# Nanobody mutations against a Thermoactinomyces DUF4158 protein

The target is a DUF4158 domain-containing protein from an unclassified Thermoactinomyces.

Target sequence: MSPAQAFIHRKELERVYKPSGEEVRFVYELTRGPKSLLSAMILLKTSQRLGYFPKLEEVPAQIVDYIRDRMKLPLLLL

Starting nanobody, numbered sequentially: EVQLLESGGGLVQPGGSLRLSCAASGRTFRDFFMAWFRQAPGKERELVSEIDALGVTNYADSVKGRFTISRDNSKNTLYLQMNSLKPEDTAVYYCNAVPIGGLSGIRYWGQGTLVTVSS

Predicted structure:
Amino acid sequence: MSPAQAFIHRKELERVYKPSGEEVRFVYELTRGPKSLLSAMILLKTSQRLGYFPKLEEVPAQIVDYIRDRMKLPLLLL
Amino acid sequence: EVQLLESGGGLVQPGGSLRLSCAASGRTFRDFFMAWFRQAPGKERELVSEIDALGVTNYADSVKGRFTISRDNSKNTLYLQMNSLKPEDTAVYYCNAVPIGGLSGIRYWGQGTLVTVSS
């Protein structure tokens, strides 16, 4: 049984977590490693929402999967 | 403003080990993308290793399996454990930090610490 906030609707993912072109350029200027690219974008998008940098295990898998998909990164990352 | 200070460099024989430290101090943006770079005489500065606030690391191929990057959040210090050192590892090693939250792209650099691997 999932907690009431375990599921994130698609509209919220798109409204809050969709990487912008500028954000994508920033992380690509920071690193070239695929794992590091995904991690940097996760940090960027989640900190904008939360006001602090979460630990990876605190980030719902839906958010990780959404960002990975939007950045067209391999499914085996993270 | 972030200030970075490297330490731990020195002269070591091939096969030896050194641990580099980088103490970070300054303003409150604690979660940085952090890295070690190195520059040998006559060569361009090159990435050695990087680590982010989630603990995700990356290594240059030439150091994989020999070097380990880590961070101690309680001491606000970045480390590079260098094992099985080779003469090719001789360089000035620089600490680097980039705050992620502002998209500024500003890179903070330390002054560097010299590592010499020689018999």

All structures and binding outcomes here are computed, not measured.

## Step 1: Phe33→Met + Val56→Ser + Thr57→Pro + Leu103→Ile

Q: The starting nanobody has no reliable pose, so its contacts are unknown. What does mutating all three CDR loops do?

A: The calculation disfavors the set. The variant also lacks a reliable pose, leaving no contacts to explain why. The starting design remains the current lead.

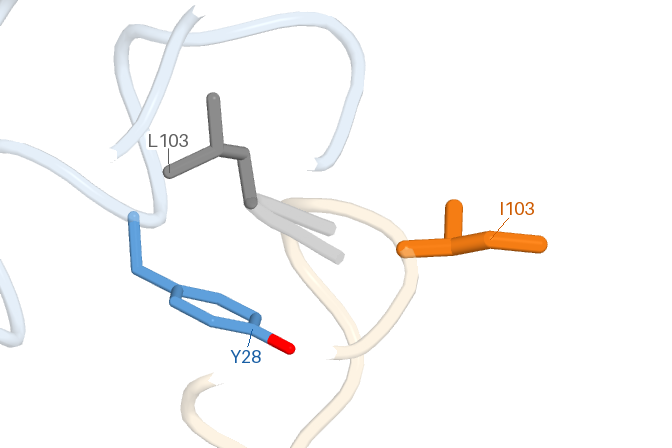
Leu103→Ile is shown with target Tyr28, with old side chains gray, new ones orange and target residues blue. Dashes in these pictures mark polar contacts in a single prediction; some don't hold up in repeat predictions, and the text doesn't count them.

## Step 2: Gly105→Tyr

Q: Binder Gly105, in CDR3, has no known partner. How does an aromatic ring fare here?

A: It is predicted to impair binding and is dropped. The pose stays uncertain, so no structural reason emerges.

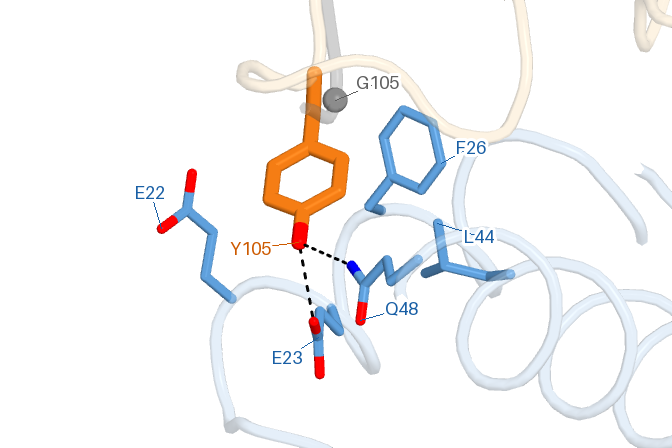
Gly105→Tyr is shown with target Glu22, Glu23, Phe26 and Leu44.

## Step 3: Phe29→Ser + Leu54→Phe + Ile106→Arg

Q: These binder residues, one per CDR, also lack established contacts. What happens when they change together?

A: The modelled interaction gets much stronger, and this becomes the current lead. A credible pose appears, with binder Phe54 against target Ser39, Ile42, Leu43, Lys55 and Leu56, while Ser29 and Arg106 make no consistent contact. The ring plausibly anchors CDR2 on this largely nonpolar patch, though this step cannot separate the mutations.

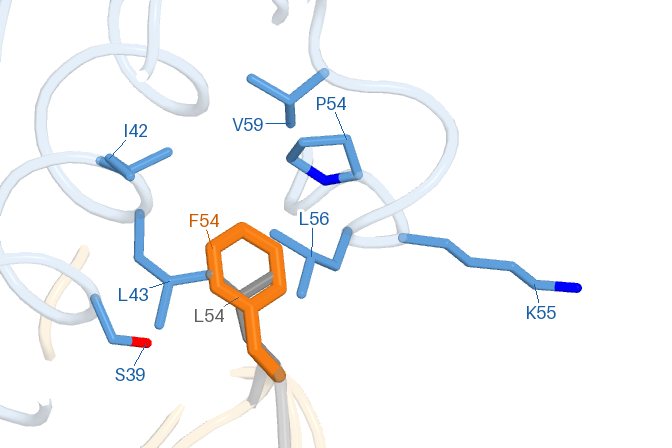
Leu54→Phe is shown with target Ser39, Ile42, Leu43, Lys55 and Leu56.

## Step 4: Phe33→Tyr + Phe54→Tyr + Gly102→Gln + Leu103→Gln

Q: Binder Phe33 rests on target Leu30 and Thr31, and Phe54 on the Ile42 patch. Binder Gly102 grazes target Phe26, while Leu103 meets target Glu22, Glu23, Phe26 and Leu44. How do more polar replacements compare?

A: They are strongly disfavored by the calculation, and the lead stands. No reliable pose survives. Burying polar groups against nonpolar surfaces may be costly, but no single mutation can be blamed.

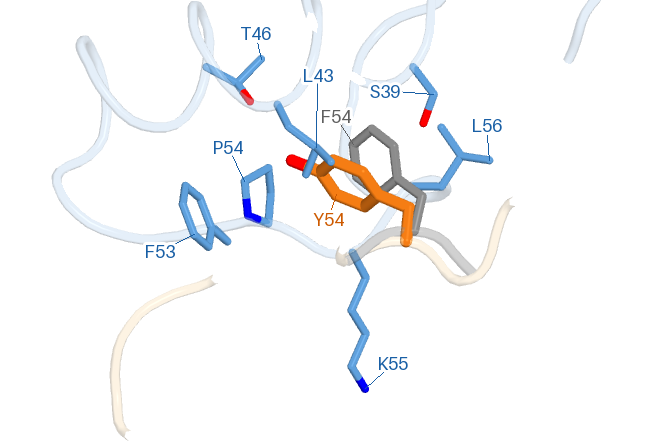
Phe54→Tyr is shown with target Ser39, Leu43, Phe53 and Leu56.

## Step 5: Phe32→Ile + Phe33→Met + Phe54→Tyr + Ser104→Gly

Q: Binder Phe32 has no stable partner, Phe33 meets target Leu30 and Thr31, Phe54 covers the Ile42 patch, and Ser104 brushes target Phe26. What follows from replacing them?

A: The modelled interaction gets much weaker, so the set is discarded. The pose becomes uncertain. Tyr54 recurs from step 4, making it a suspect without proving it responsible.

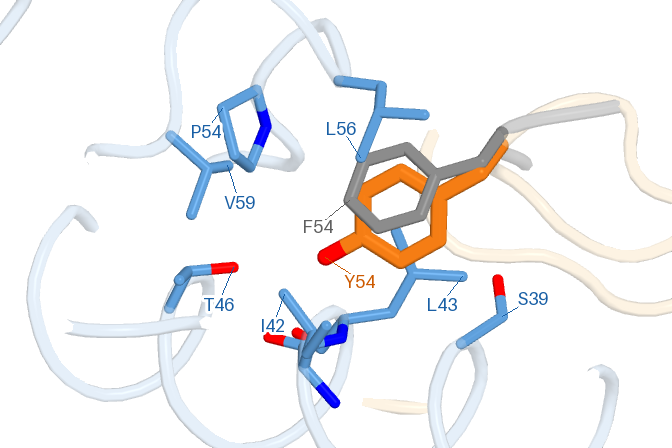
Phe54→Tyr is shown with target Ile42, Leu43, Leu56 and Val59.

## Step 6: Arg30→Phe + Phe32→Trp + Phe33→Trp + Asn58→Trp

Q: Binder Arg30 and Asn58 hydrogen-bond to the backbone of target Phe53 and Arg32, respectively. Binder Phe32 lacks steady contact, and Phe33 lies on target Leu30 and Thr31. What do large aromatics do here?

A: They are predicted to impair binding severely and are not kept. The nanobody has no dependable placement. Crowding and the loss of those hydrogen bonds are both plausible causes.

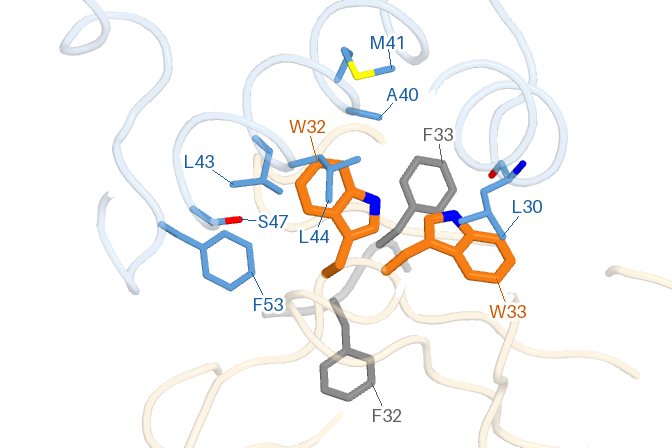
Phe33→Trp and Phe32→Trp are shown with target Leu30, Ala40, Leu43 and Phe53.

## Step 7: Val56→His + Gly102→Leu + Leu103→Ile

Q: Binder Val56 contacts target Lys35 and Ser39, Gly102 skims target Phe26, and Leu103 meets target Glu22, Glu23, Phe26 and Leu44. How does reshaping these side chains turn out?

A: The calculation strongly disfavors it, leaving the lead unchanged. The pose is unresolved. Added bulk or isoleucine's different branching may fit poorly.

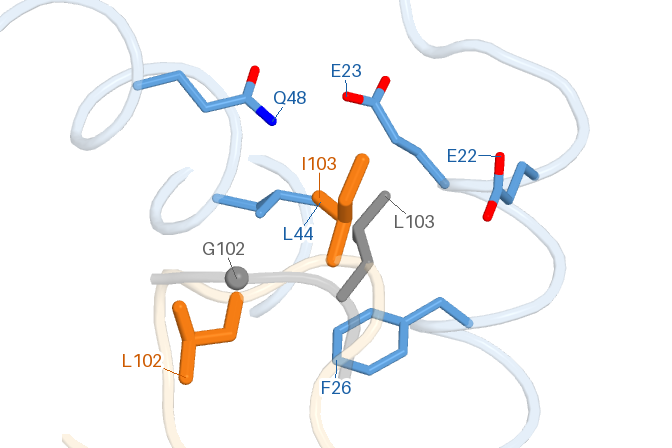
Leu103→Ile and Gly102→Leu are shown with target Glu22, Glu23, Phe26 and Leu44.

## Step 8: Gly105→Tyr

Q: In the current lead, binder Gly105 lightly touches target Phe26. What does tyrosine do in this setting?

A: The modelled interaction gets weaker, and the mutation is set aside. Tyr105 lies against target Phe26 and Glu29, so the added contact does not explain the result.

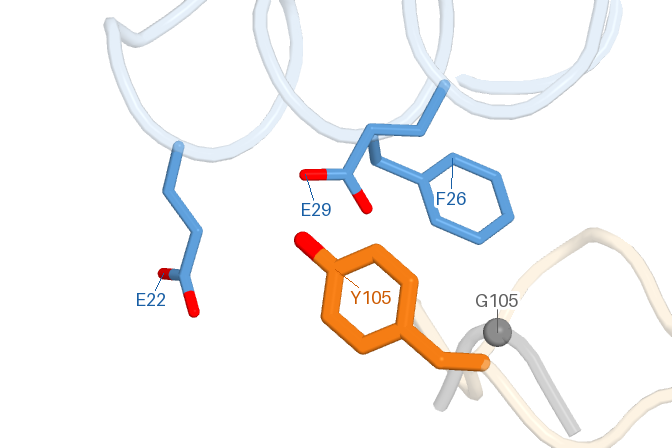
Gly105→Tyr is shown with target Glu22, Phe26 and Glu29.

## Step 9: Phe54→Leu

Q: Binder Phe54 contacts target Ser39, Ile42, Leu43, Lys55 and Leu56. What happens when only this position reverts?

A: The reversion is predicted to impair binding greatly, so Phe54 stays. Leucine keeps the other partners but loses target Ile42. This isolates the value of Phe54 and suggests that the patch needs the ring's reach and shape as well as its hydrophobicity.

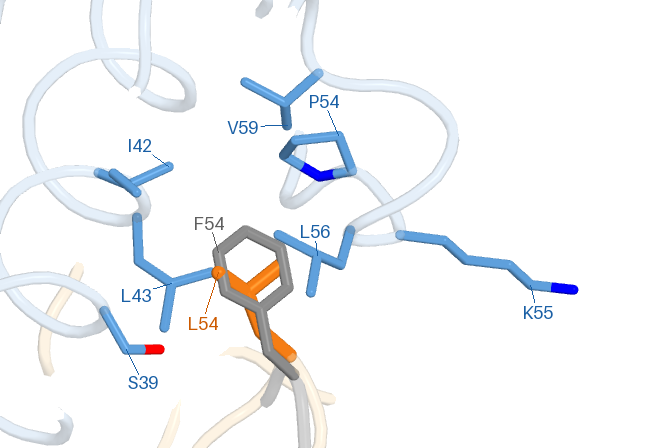
Phe54→Leu is shown with target Ser39, Ile42, Leu43 and Leu56.

## Step 10: Phe33→Trp

Q: Binder Phe33 sits against target Leu30 and Thr31. How does a larger ring alone compare?

A: The modelled interaction gets far weaker, and the lead holds. The pose is no longer trustworthy, perhaps because there is too little room for an indole.

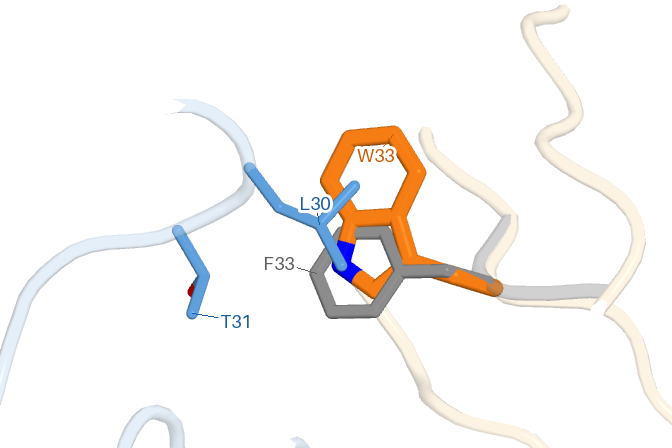
Phe33→Trp is shown with target Leu30 and Thr31.

## Step 11: Asp31→Ile + Phe33→Leu + Gly102→Ser + Gly105→Tyr

Q: Binder Asp31 contacts target Phe53, Phe33 meets target Leu30 and Thr31, and both glycines graze target Phe26. What does this combination do?

A: It is favored by the calculation and becomes the current lead. Ile31, Leu33 and Ser102 only brush target Phe53, Leu30 and Phe26, respectively, while Tyr105 rests on target Phe26 and Leu30. Binder Phe32 gains target Leu30 and Phe53, and binder Arg30 hydrogen-bonds to target Gly51's backbone, although binder Ile100 loses target Leu30.

The smaller Leu33 may let neighboring rings settle differently, but no mutation earns individual credit. Tyr105, disfavored alone, is now part of a favored set.

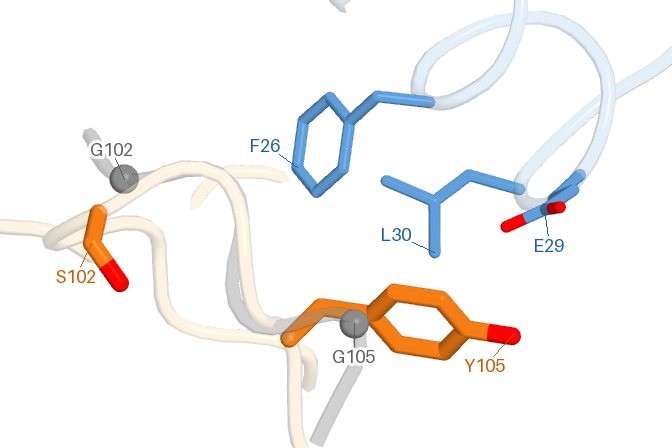
Gly105→Tyr and Gly102→Ser are shown with target Phe26, Glu29 and Leu30.

## Step 12: Pro99→Leu

Q: Binder Pro99, in CDR3, makes no consistent target contact. What is the effect of leucine?

A: It is predicted to improve binding and joins the current lead. Leu99 has no steady partner either, so contacts offer no explanation. Removing proline's backbone constraint might help position the loop.

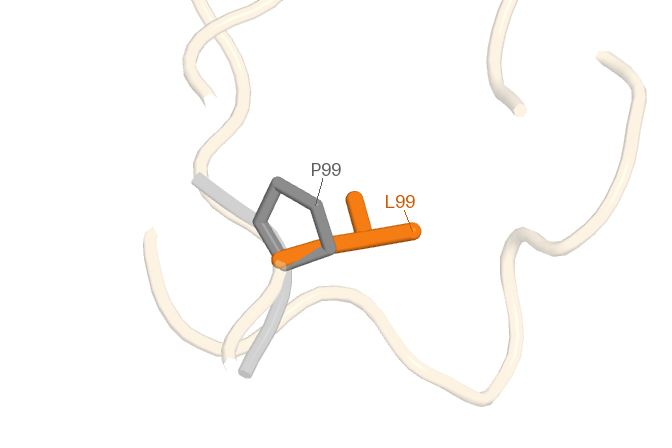
Pro99→Leu is shown with no target residue near enough to draw.

## Step 13: Arg30→Ile + Asn58→Asp + Ser102→Tyr

Q: Binder Arg30 and Asn58 hydrogen-bond to the backbone of target Gly51 and Arg32, respectively, and Ser102 now grazes target Leu44. How do the replacements fare?

A: The modelled interaction gets weaker, and they are dropped. Ile30 skims target Phe53, Asp58 skims target Arg32 and Ser36, and Tyr102 finds no stable partner. Both backbone hydrogen bonds vanish, a likely cost, since neither isoleucine nor charged aspartate has a side-chain donor.

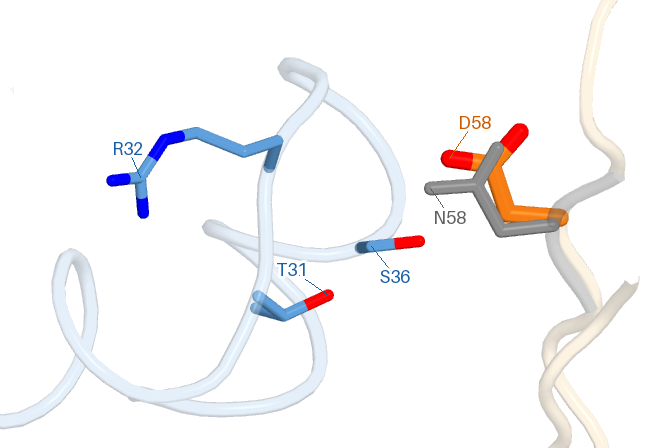
Asn58→Asp is shown with target Thr31, Arg32 and Ser36.

## Step 14: Ala53→Asn + Val56→Lys + Leu103→Val

Q: Binder Ala53 meets target Leu43 and Phe53, Val56 meets target Lys35 and Ser39, and Leu103 meets target Glu22, Glu23 and Phe26. What comes of changing their size and polarity?

A: The set is predicted to impair binding sharply and is rejected. No dependable pose remains. Asn53 may bury a polar group, Lys56 may repel target Lys35, and Val103 may fall short of its partners.

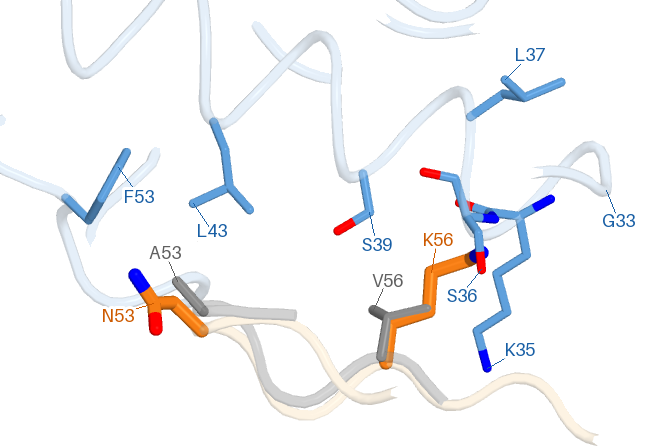
Val56→Lys and Ala53→Asn are shown with target Lys35, Ser39, Leu43 and Phe53.

## Step 15: Tyr105→Phe

Q: Binder Tyr105 lies on target Phe26 and Leu30. What does removing its hydroxyl do?

A: Predicted binding is about the same, and the lead keeps tyrosine. Phe105 retains both partners and adds target Glu29, suggesting that the hydroxyl contributes little.

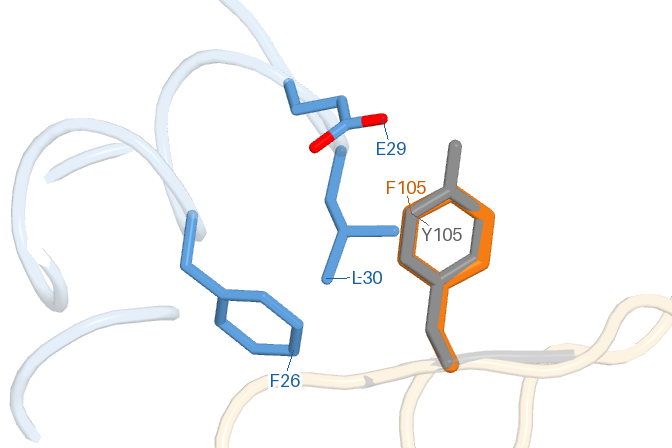
Tyr105→Phe is shown with target Phe26, Glu29 and Leu30.

## Step 16: Phe32→Val + Leu33→Val + Glu50→Lys + Ala53→Leu

Q: Binder Phe32 contacts target Leu30, Ala40, Leu43 and Phe53, and Leu33 brushes target Leu30. Binder Glu50 hydrogen-bonds to target Thr31, and Ala53 meets target Leu43 and Phe53. What happens when all four change?

A: The calculation heavily disfavors the variant, which is not carried forward. Its pose is uncertain. Possible causes include a gap left by Phe32, charge reversal at position 50 and crowding by Leu53.

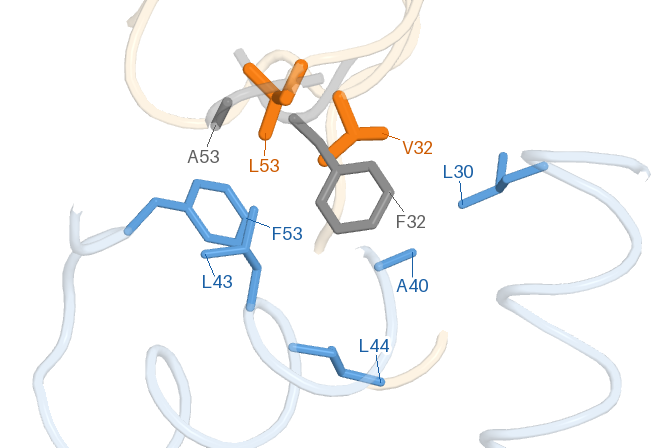
Phe32→Val and Ala53→Leu are shown with target Leu30, Ala40, Leu43 and Phe53.

## Step 17: Ser29→Pro + Phe32→Leu + Asp52→Val + Ser104→Pro

Q: Binder Ser29 and Ser104 graze target Phe53 and Phe26, respectively. Binder Phe32 spans target Leu30, Ala40, Leu43 and Phe53, while Asp52 hydrogen-bonds to target Ser39 and touches Leu43. How does this set compare?

A: The modelled interaction gets much weaker, so the lead stays. The nanobody cannot be placed reliably. Valine cannot make aspartate's hydrogen bond, leucine may cover less surface than the ring, and the prolines may distort their loops.

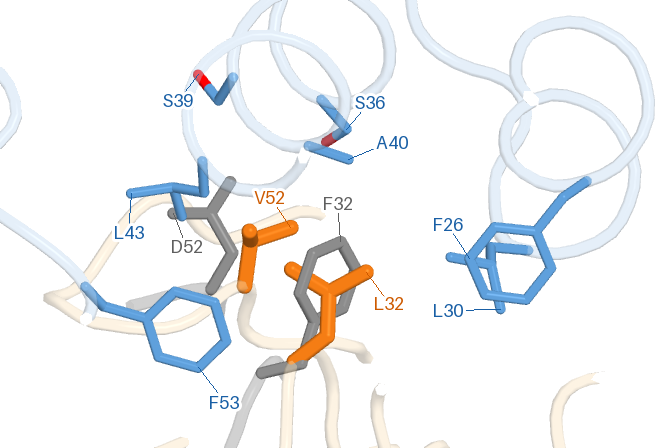
Phe32→Leu and Asp52→Val are shown with target Leu30, Ser39, Leu43 and Phe53.

## Step 18: Phe54→Tyr + Thr57→Pro + Ser104→Met

Q: Binder Phe54 now contacts target Ser39, Ile42, Leu43, Pro54, Lys55, Leu56 and Val59. Binder Thr57 and Ser104 brush target Ser36 and Phe26, respectively. What do these mutations do?

A: They are strongly disfavored by the calculation and are discarded. Tyr54 hydrogen-bonds to target Pro54's backbone but loses target Val59, and binder Ala53 loses target Phe53. Pro57 and Met104 keep the same light contacts. The hydroxyl may shift CDR2 out of its close fit, though the proline could also contribute.

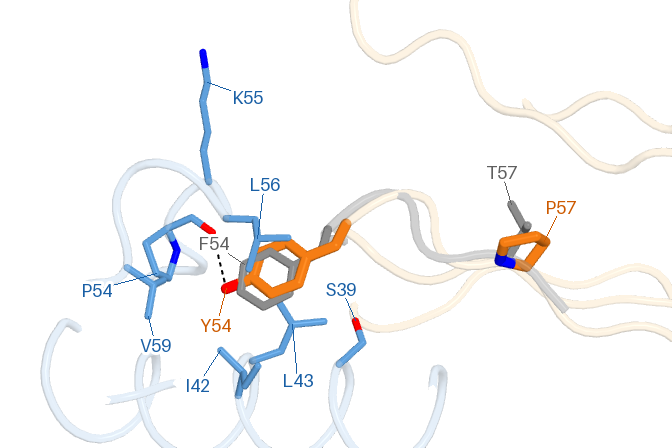
Phe54→Tyr and Thr57→Pro are shown with target Ile42, Leu43, Pro54 and Val59.

## The resulting design

The best design overall comes from step 12 and carries Phe29→Ser + Asp31→Ile + Phe33→Leu + Leu54→Phe + Pro99→Leu + Gly102→Ser + Gly105→Tyr + Ile106→Arg. Its modelled interaction is far stronger than the starting design's, and its interface is confidently predicted.

Final sequence: EVQLLESGGGLVQPGGSLRLSCAASGRTSRIFLMAWFRQAPGKERELVSEIDAFGVTNYADSVKGRFTISRDNSKNTLYLQMNSLKPEDTAVYYCNAVLIGSLSYRRYWGQGTLVTVSS

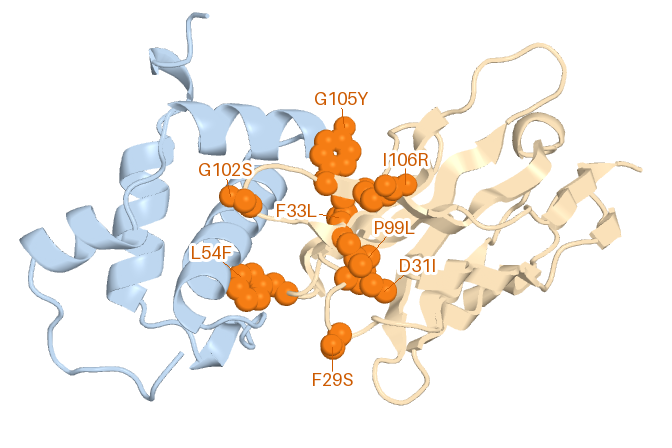
The final complex shows the target in pale blue, the binder in pale orange and side chains that differ from the start as orange spheres.

## What this target wants from a binder

The predictions favor nonpolar side chains of well-matched size. The clearest case is binder Phe54, on the target patch around Ile42, Leu43, Leu56 and Val59. Binder Phe32 and the small Ala53 share target Leu43 and Phe53, while binder Val56 meets target Lys35 and Ser39. In CDR3, Ile100, Leu103 and either Tyr or Phe at 105 gather around target Phe26. Leucine is favored over proline at binder position 99, apparently indirectly.

The favored design also keeps hydrogen bonds from binder Arg30 and Asn58 to the backbone of target Gly51 and Arg32, from binder Glu50 to target Thr31, and from binder Asp52 to target Ser39. These positions appear to need polar side chains, though none was tested alone.

The predictions argue against Leu at binder position 54, Trp at 33, and Tyr105 without its companion mutations. Tyr54 and replacements of Phe32, Ala53, Val56 or Leu103 also look risky, but were disfavored only in combination with other mutations.